# A nanobody against a P-II family nitrogen regulator

The target is a P-II family nitrogen regulator from an Omnitrophica bacterium, and the binder is a 125-residue nanobody. Every structure and effect on binding described here is computed, not measured.

Target sequence: MLHATWRLVLETDLIALILRPEFLEGTIRLLDELDLPPYSISNVEGVGRQRGHTEIYRGGEYDIHTVPKIKVEVLVEDPIRRDEAVQKIANFVRTGRVGDGKIFIFHGQTMARCEGATT

Starting design: EVQLVESGGGVVQPGGSLRLSCAASGFTVSRSRMYWYRQAAGIERELIASITIDGETAYVDSVKGRFTISRDNSENTMYLQMNSLRAEDTGLYYCAKWNSDSPYYIDIGTAPTYWGQGTLVTVSS

This is the structural model for those sequences.
């Protein structure tokens, strides 16, 4: 009796766009035009360092400064489509001021095991 | 400060080959995400090939198997080897640098994509 064990590595990137809230609608339109519908959209608070606000108070708590942002997540298997989307969205939302946001790229791998092994 | 200079364009017959160069200054090619774009007459620039800091390459379907992106870190230069050229490959070719020093994220608010002046490729039948 022959058995085969299969390893299937599915590679996909998760792009997390951390943007100013006012750019959400336009970002969704751009993603739809690129045939890259969002996987999820959430409201988040961005924490940034600004003018030394990370200093420790004597006897007190840190002064935490947060800014409302939108997080948009997209799954992309094709790296060239990923980079096209990243560049177009970054150009759309860029103002040149602090707080324009960030785009994170996470590389994912999935492994599948099939029943049976062949030697 | 940051400069990109393309070279190696010219006129070739269909089926021919060209090697484009992108000489960089003001930054290190091996520490940057680098891109090749092309622009045909009357069309906006389109991304055709990329190379990441880790050396991962990607291509649009229309050039896969025909074009190869590479870099030479000792010369701080990126290359595009173009084989089996077709008439639809005619256009102005640009190299570009995305402004990110991290393999994990891109900071939107920093300097935009840097461009060279382009090098013309003409495939005439």
């Amino acid at each position: 009796m022959l058995h085969a064990t299969w390893r299937l590595v599915l590679e996909t990137d998760l792009i997390a766009l951390i943007l100013r809230p006012e750019f959400l609608e336009g970002t969704i339109r751009l993603l739809d035009e690129l045939d890259l519908p969002p996987y999820s959209i959430s409201n988040v608070e961005g924490v940034g360092r600004q003018r030394g606000h990370t200093e420790i108070y004597r006897g007190g708590e840190y002064d935490i400064h947060t800014v409302p942002k939108i997080k948009v997540e997209v799954l992309v298997e094709d790296p060239i489509r990923r980079d096209e989307a990243v560049q177009k969205i970054a150009n759309f939302v860029r103002t040149g001021r602090v707080g324009d946001g960030k785009i994170f790229i996470f590389h994912g791998q999935t492994m599948a095991r099939c029943e049976g092994a062949t030697t | 400060e940051v400069q990109l200079v393309e070279s190696g364009g010219g006129v070739v017959q269909p089926g021919g080959s060209l090697r484009l160069s992108c000489a960089a200054s003001g930054f290190t090619v091996s520490r940057s995400r680098m891109y090749w774009y092309r622009q045909a007459a009357g069309i906006e620039r389109e991304l055709i090939a990329s190379i990441t800091i880790d050396g991962e390459t990607a291509y649009v379907d229309s050039v896969k198997g025909r074009f190869t992106i590479s870099r030479d870190n000792s010369e701080n230069t990126m290359y595009l080897q173009m084989n089996s050229l077709r008439a639809e490959d005619t256009g102005l070719y640009y190299c570009a640098k995305w402004n990110s020093d991290s393999p994990y994220y891109i900071d939107i608010g920093t300097a935009p994509t840097y461009w060279g002046q382009g090098t013309l490729v003409t495939v005439s039948s």

Numbering runs sequentially along each chain, without an antibody scheme. The starting design lies across a target helix and a neighboring strand. Binder Tyr35, Leu47, Ala58, Val60 and Trp98 cover the helix from Pro79 to Gln87, and binder Tyr37 hydrogen-bonds to Gln87. In CDR3, Tyr104, Ile106 and Ile108 pair backbone to backbone with target Ile105, Ile103 and Gly101, while Asp107 forms a salt bridge with target Lys102.

Each round mutates the parent sequence, meaning the best design so far, and is judged against it.

## CDR1, CDR2 and the target helix

Round 1 makes Y59W in CDR2, where the tyrosine only grazes target Ile80. Predicted binding after Y59W is essentially unchanged. The tryptophan grazes Ile80 too, so the larger ring seems to find nothing more to cover, and it is not kept.

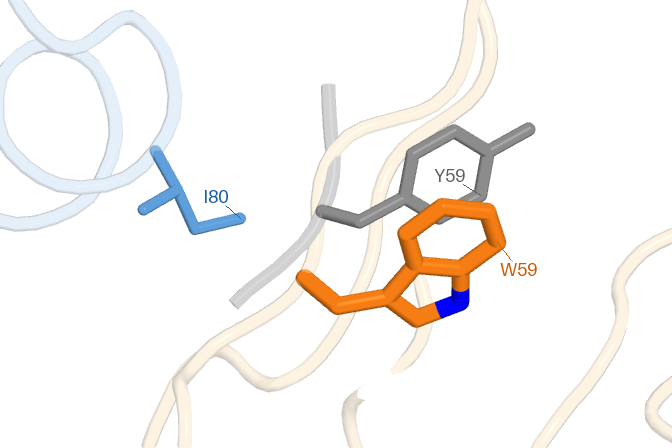
Y59W beside target Ile80, with the old side chain in gray, the new one in orange and the target in blue. These views use one predicted model apiece and draw its polar contacts as dashes; only those that persist from model to model count as bonds in the text.

Round 2, Y35R, replaces a CDR1 tyrosine that rests against target Asp83. The modelled complex is likely far looser than with the parent sequence. The variant has no reliable placement on the target. Arginine could in principle pair with the aspartate, but a flexible, charged chain is probably a poor substitute for the flat ring.

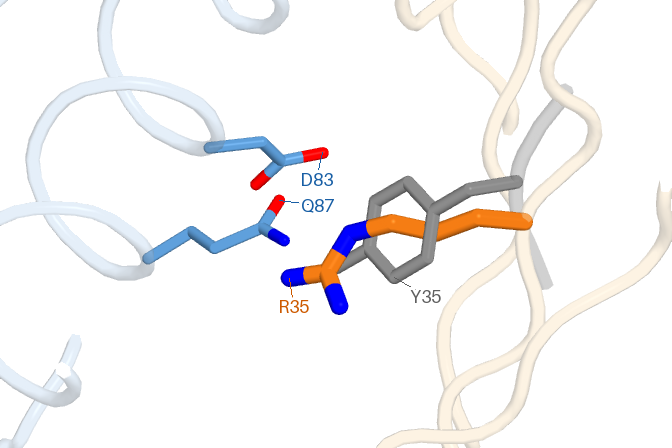
Y35R with target Asp83 and Gln87.

Round 3 combines A58R and W98Y. Ala58 in CDR2 sits against target Pro79 and Ile80, and Trp98 in CDR3 against target Val86 and Gln87. For this variant, we'd expect binding to be much weaker than the parent's. No dependable bound structure emerges. Crowding by the arginine is plausible, but this round cannot apportion the loss between the mutations.

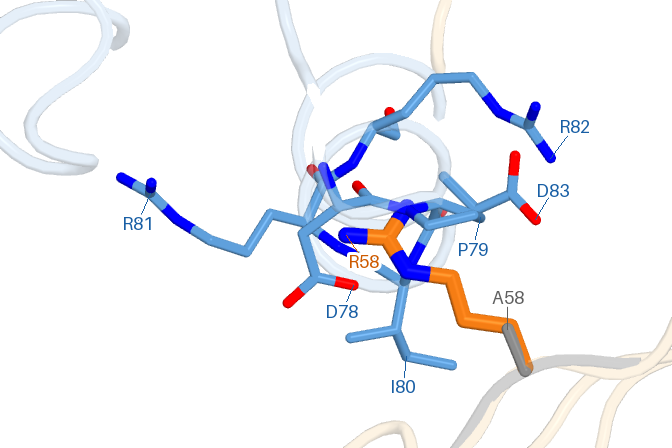
A58R, laid onto the parent's pose, with target Asp78 through Asp83.

Round 4, Y35K, puts lysine in place of the ring lying on target Asp83. The mutant is predicted to bind less avidly than the parent sequence, and its position on the target is uncertain. The penalty is smaller than with arginine, but both results suggest that an opposite charge does not make up for lost aromatic packing.

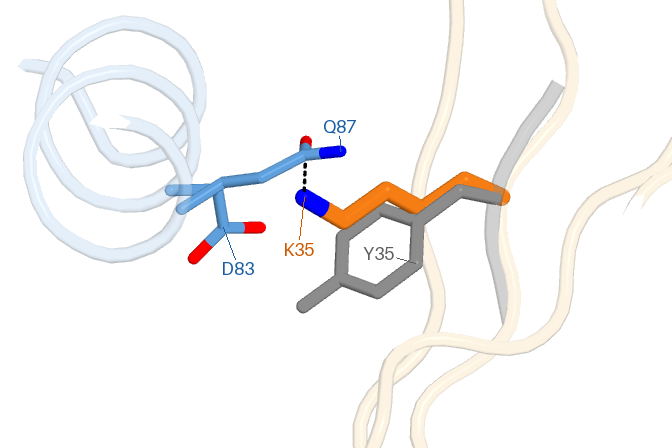
Y35K with target Asp83 and Gln87.

Round 5, E56L, changes a CDR2 glutamate that has no consistent contact with the target. Under E56L, the computed affinity hardly moves. Leucine finds no lasting partner either, which may explain why trading charge for a hydrophobic group matters so little. Glu56 stays.

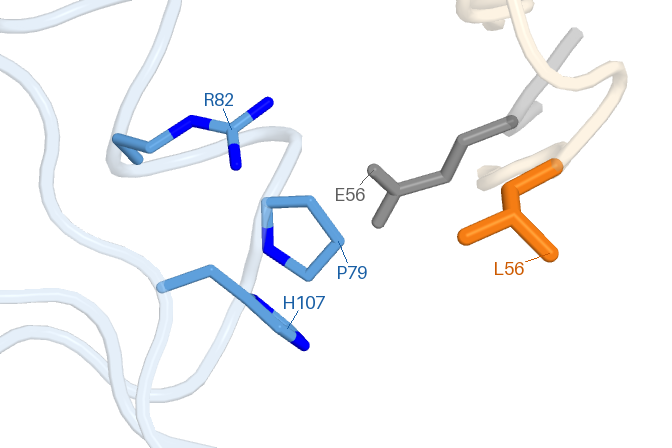
E56L with target Pro79, Arg82 and His107.

Round 6, A58F, enlarges the alanine that meets target Pro79 and Ile80. Taken on its own, A58F appears to strongly disfavor binding in the model, and no trustworthy pose results. Those neighbors are hydrophobic, so the likely problem is size: a methyl group fits where a phenyl ring does not.

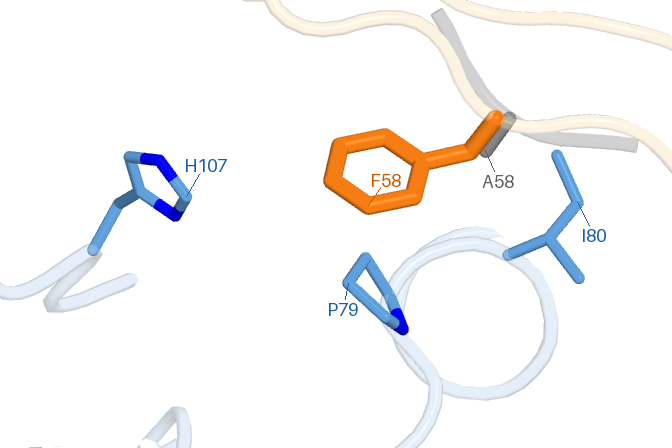
A58F with target Pro79, Ile80 and His107.

Round 7, A58Y, tries tyrosine at the same contact with target Pro79 and Ile80. Predicted binding after A58Y is reduced. The tyrosine still lies against both residues, but binder Tyr37 loses its hydrogen bond to target Gln87, perhaps because the bulk shifts the binder on the helix. The contacts do not explain why tyrosine costs less than phenylalanine.

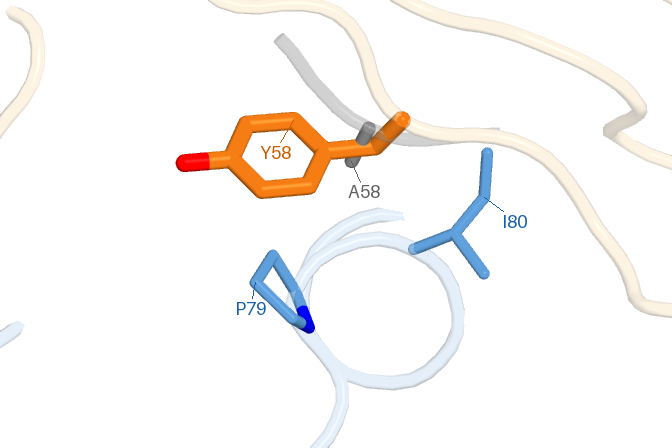
A58Y with target Pro79 and Ile80.

## CDR3 along the target strand and loop

Round 8, still built on the starting design, makes Y105H in CDR3, where the tyrosine leans on target Lys102 and Phe104. The modelled complex is likely about as tight as with the parent sequence. Histidine keeps only the Phe104 contact, suggesting that packing against Lys102 is dispensable at this position. The mutation is not carried forward.

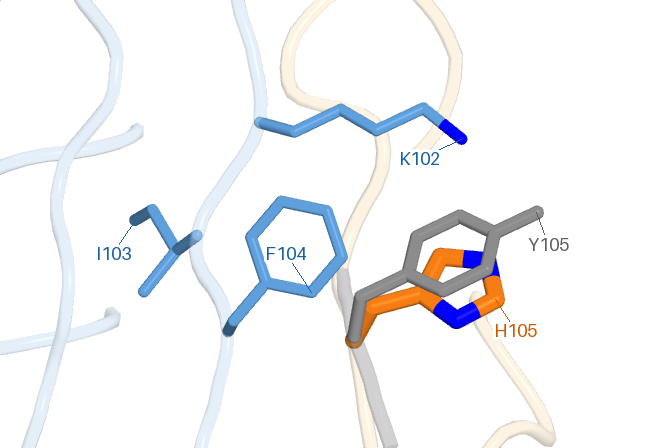
Y105H with target Lys102, Ile103 and Phe104.

Round 9, G109E, adds a side chain to a CDR3 glycine that just brushes target Gly96, Asp100 and Gly101. For the G109E variant, we'd expect binding to be stronger than the parent's. The glutamate lies along the target loop at Gly96, Arg97, Val98 and Asp100. No salt bridge appears, so the gain probably comes from added contact surface. G109E joins the parent sequence.

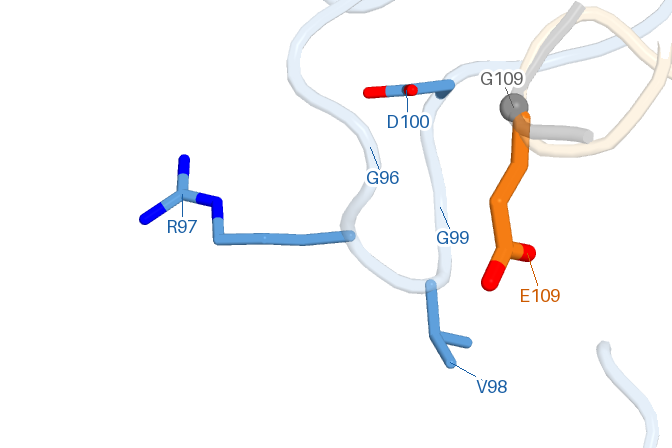
G109E with the target loop from Gly96 to Asp100.

Round 10, I108Q, alters a CDR3 isoleucine nestled among target Ala90, Val93, Arg94 and Asp100 through Ile103, with backbone hydrogen bonds to Arg94 and Gly101. The mutant is predicted to bind far less avidly than the parent sequence. It cannot be placed with confidence, probably because a polar amide is costly to bury in a pocket suited to a branched hydrocarbon.

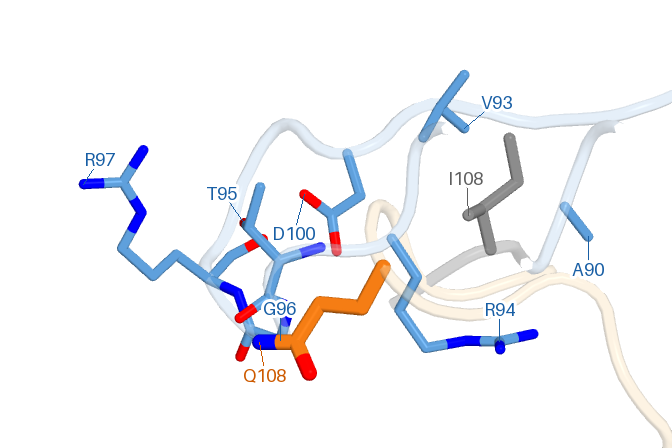
I108Q, laid onto the parent's pose, with target residues including Ala90, Val93, Arg94 and Asp100.

## Along the helix, from target Asp83 to Arg94

Round 11, S50D, changes a CDR2 serine in faint contact with target Ile80 and Asp83. Under S50D, the computed affinity moves sharply downward. The new carboxylate sits close to that of Asp83, making repulsion the likely cause. Asp83 also loses its hydrogen bond with binder Tyr35 and its packing with binder Trp98, while a backbone hydrogen bond to target Arg94 passes from binder Ala111 to Glu109.

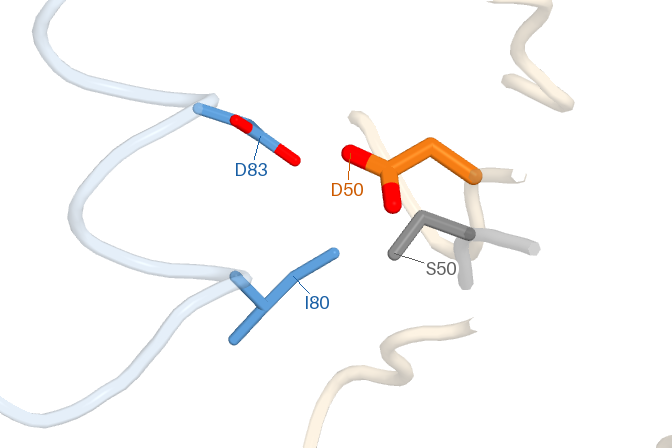
S50D with target Ile80 and Asp83.

Round 12, I108H, replaces the isoleucine in the pocket around target Ala90, Val93 and Ile103. Taken on its own, I108H appears to heavily disfavor predicted binding, and the variant has no well-defined bound position. Histidine and glutamine differ in shape but are both polar, which supports the inference that this pocket needs an aliphatic side chain.

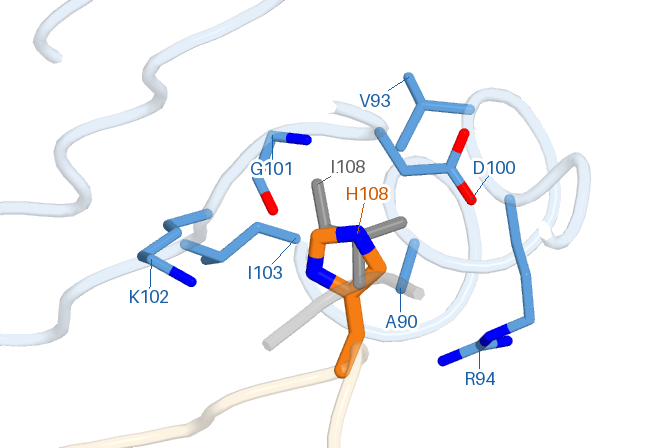
I108H with target Ala90, Val93, Arg94 and Asp100 through Ile103.

Round 13, P112Y, replaces a CDR3 proline that scarcely reaches target Arg94. Predicted binding after P112Y is improved. The tyrosine rests against Arg94, and binder Ile106 gains contact with target Val86. Aromatic rings pack well against arginine, although removing the proline may also let CDR3 settle more closely. P112Y is carried forward.

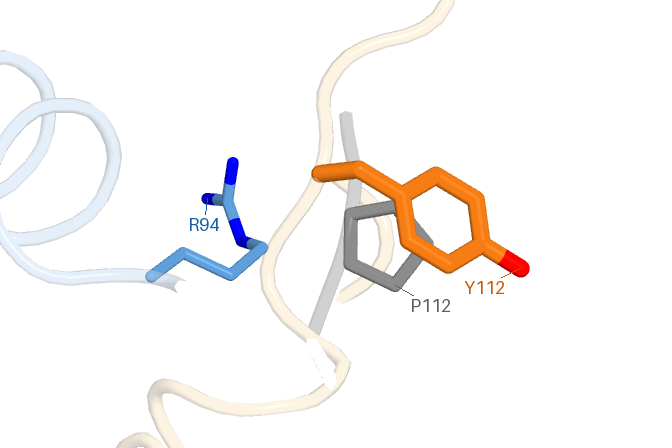
P112Y with target Arg94.

Round 14 pairs W98L with E109Q, both in CDR3. In the parent, Trp98 covers target Asp83, Val86 and Gln87, and Glu109 lies on target Gly96, Arg97 and Asp100. The modelled complex is likely tighter than with the parent sequence, and both mutations are kept.

Gln109 lies against target Gly96, Arg97 and Val98, hydrogen-bonds to the Gly96 backbone, and bonds to Arg94 through its own backbone. Leu98 only skims the helix, and the contacts nearby rearrange. Binder Ser50 now packs against and hydrogen-bonds to target Asp83, which loses its bond with binder Tyr35 and its contact with binder Leu47. Tyr35 gains packing against target Gln87, and binder Glu44 loses a salt bridge to target Lys88. Removing a negative charge near target Asp100 may help, as may the refitting on the helix, but neither mutation can be credited separately.

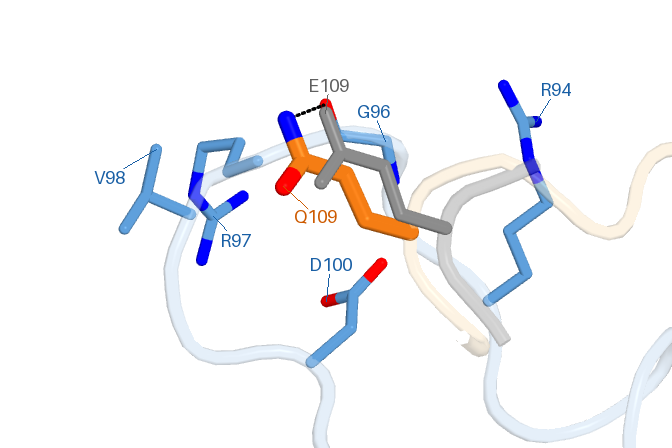
E109Q with target Arg94, Gly96, Arg97, Val98 and Asp100.

## The charged patch at target Arg82 and Asp83

Round 15, S50R, replaces the serine now hydrogen-bonded to target Asp83. For the S50R variant, we'd expect binding to be far weaker than the parent's. The arginine forms a salt bridge with Asp83 but also comes close to target Arg82, which loses its salt bridge with binder Glu56. Hydrogen bonds from binder Gln109 to target Arg94 and from binder Thr113 to target Gln87 also disappear. Binder Glu44, Leu47 and Ala111 regain earlier contacts, but repulsion and bulk probably outweigh these.

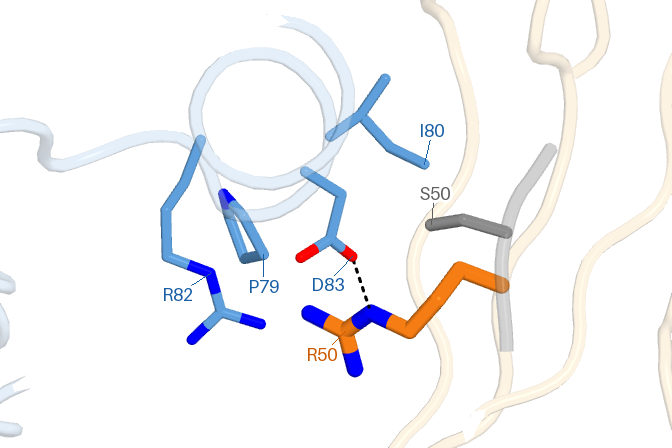
S50R with target Pro79, Ile80, Arg82 and Asp83.

Round 16 combines R33Y in CDR1 with Y59W in CDR2. In the parent, Arg33 lightly touches target Ile105, and Tyr59 grazes target Ile80. The mutant is expected to bind much as the parent sequence does. Tyr33 only brushes target Asp83 and Ile105, and Trp59 still grazes Ile80, so both positions seem peripheral. Neither mutation is kept.

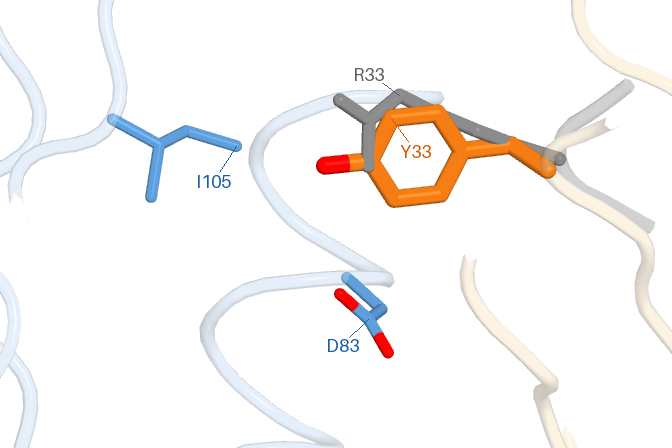
R33Y with target Asp83 and Ile105.

## The whole interface

The best design is the one from round 14. It differs from the start by W98L, G109Q and P112Y, is predicted to bind far better, and has a confidently modelled interface.

Final design: EVQLVESGGGVVQPGGSLRLSCAASGFTVSRSRMYWYRQAAGIERELIASITIDGETAYVDSVKGRFTISRDNSENTMYLQMNSLRAEDTGLYYCAKLNSDSPYYIDIQTAYTYWGQGTLVTVSS

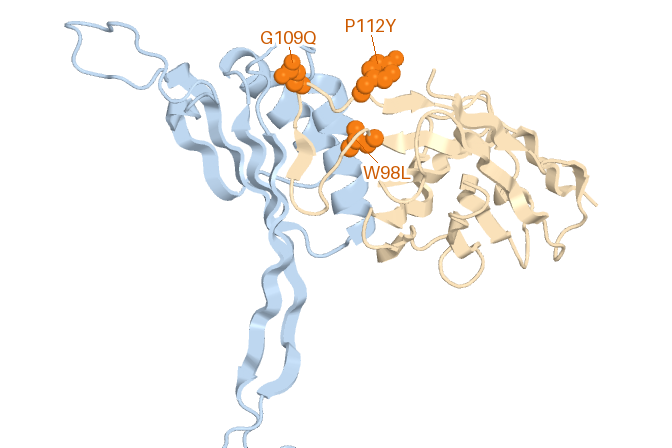
The final complex, with the target in pale blue, the binder in pale orange and the side chains that differ from the start as orange spheres.

The predictions favor a CDR3 that pairs its backbone with the target from Gly101 to Ile105, seats binder Ile108 in the adjoining pocket and holds binder Asp107 against target Lys102. Binder position 109 benefits from a side chain that reaches the target loop, with glutamine preferred at least alongside Leu98. Position 112 favors tyrosine against target Arg94.

On the helix, the favored binder keeps aromatic Tyr35 against target Asp83, Tyr37 bonded to target Gln87, a small Ala58 against target Pro79 and Ile80, and a small, neutral hydrogen-bonding Ser50 beside target Asp83. Binder positions 33, 56, 59 and 105 tolerate the substitutions tried, although Glu56 is tested only before its salt bridge to target Arg82 appears. The predictions argue against polar residues at 108, bulk at 58, positive side chains at 35 and either charge at 50, where the target presents an acid and a base side by side.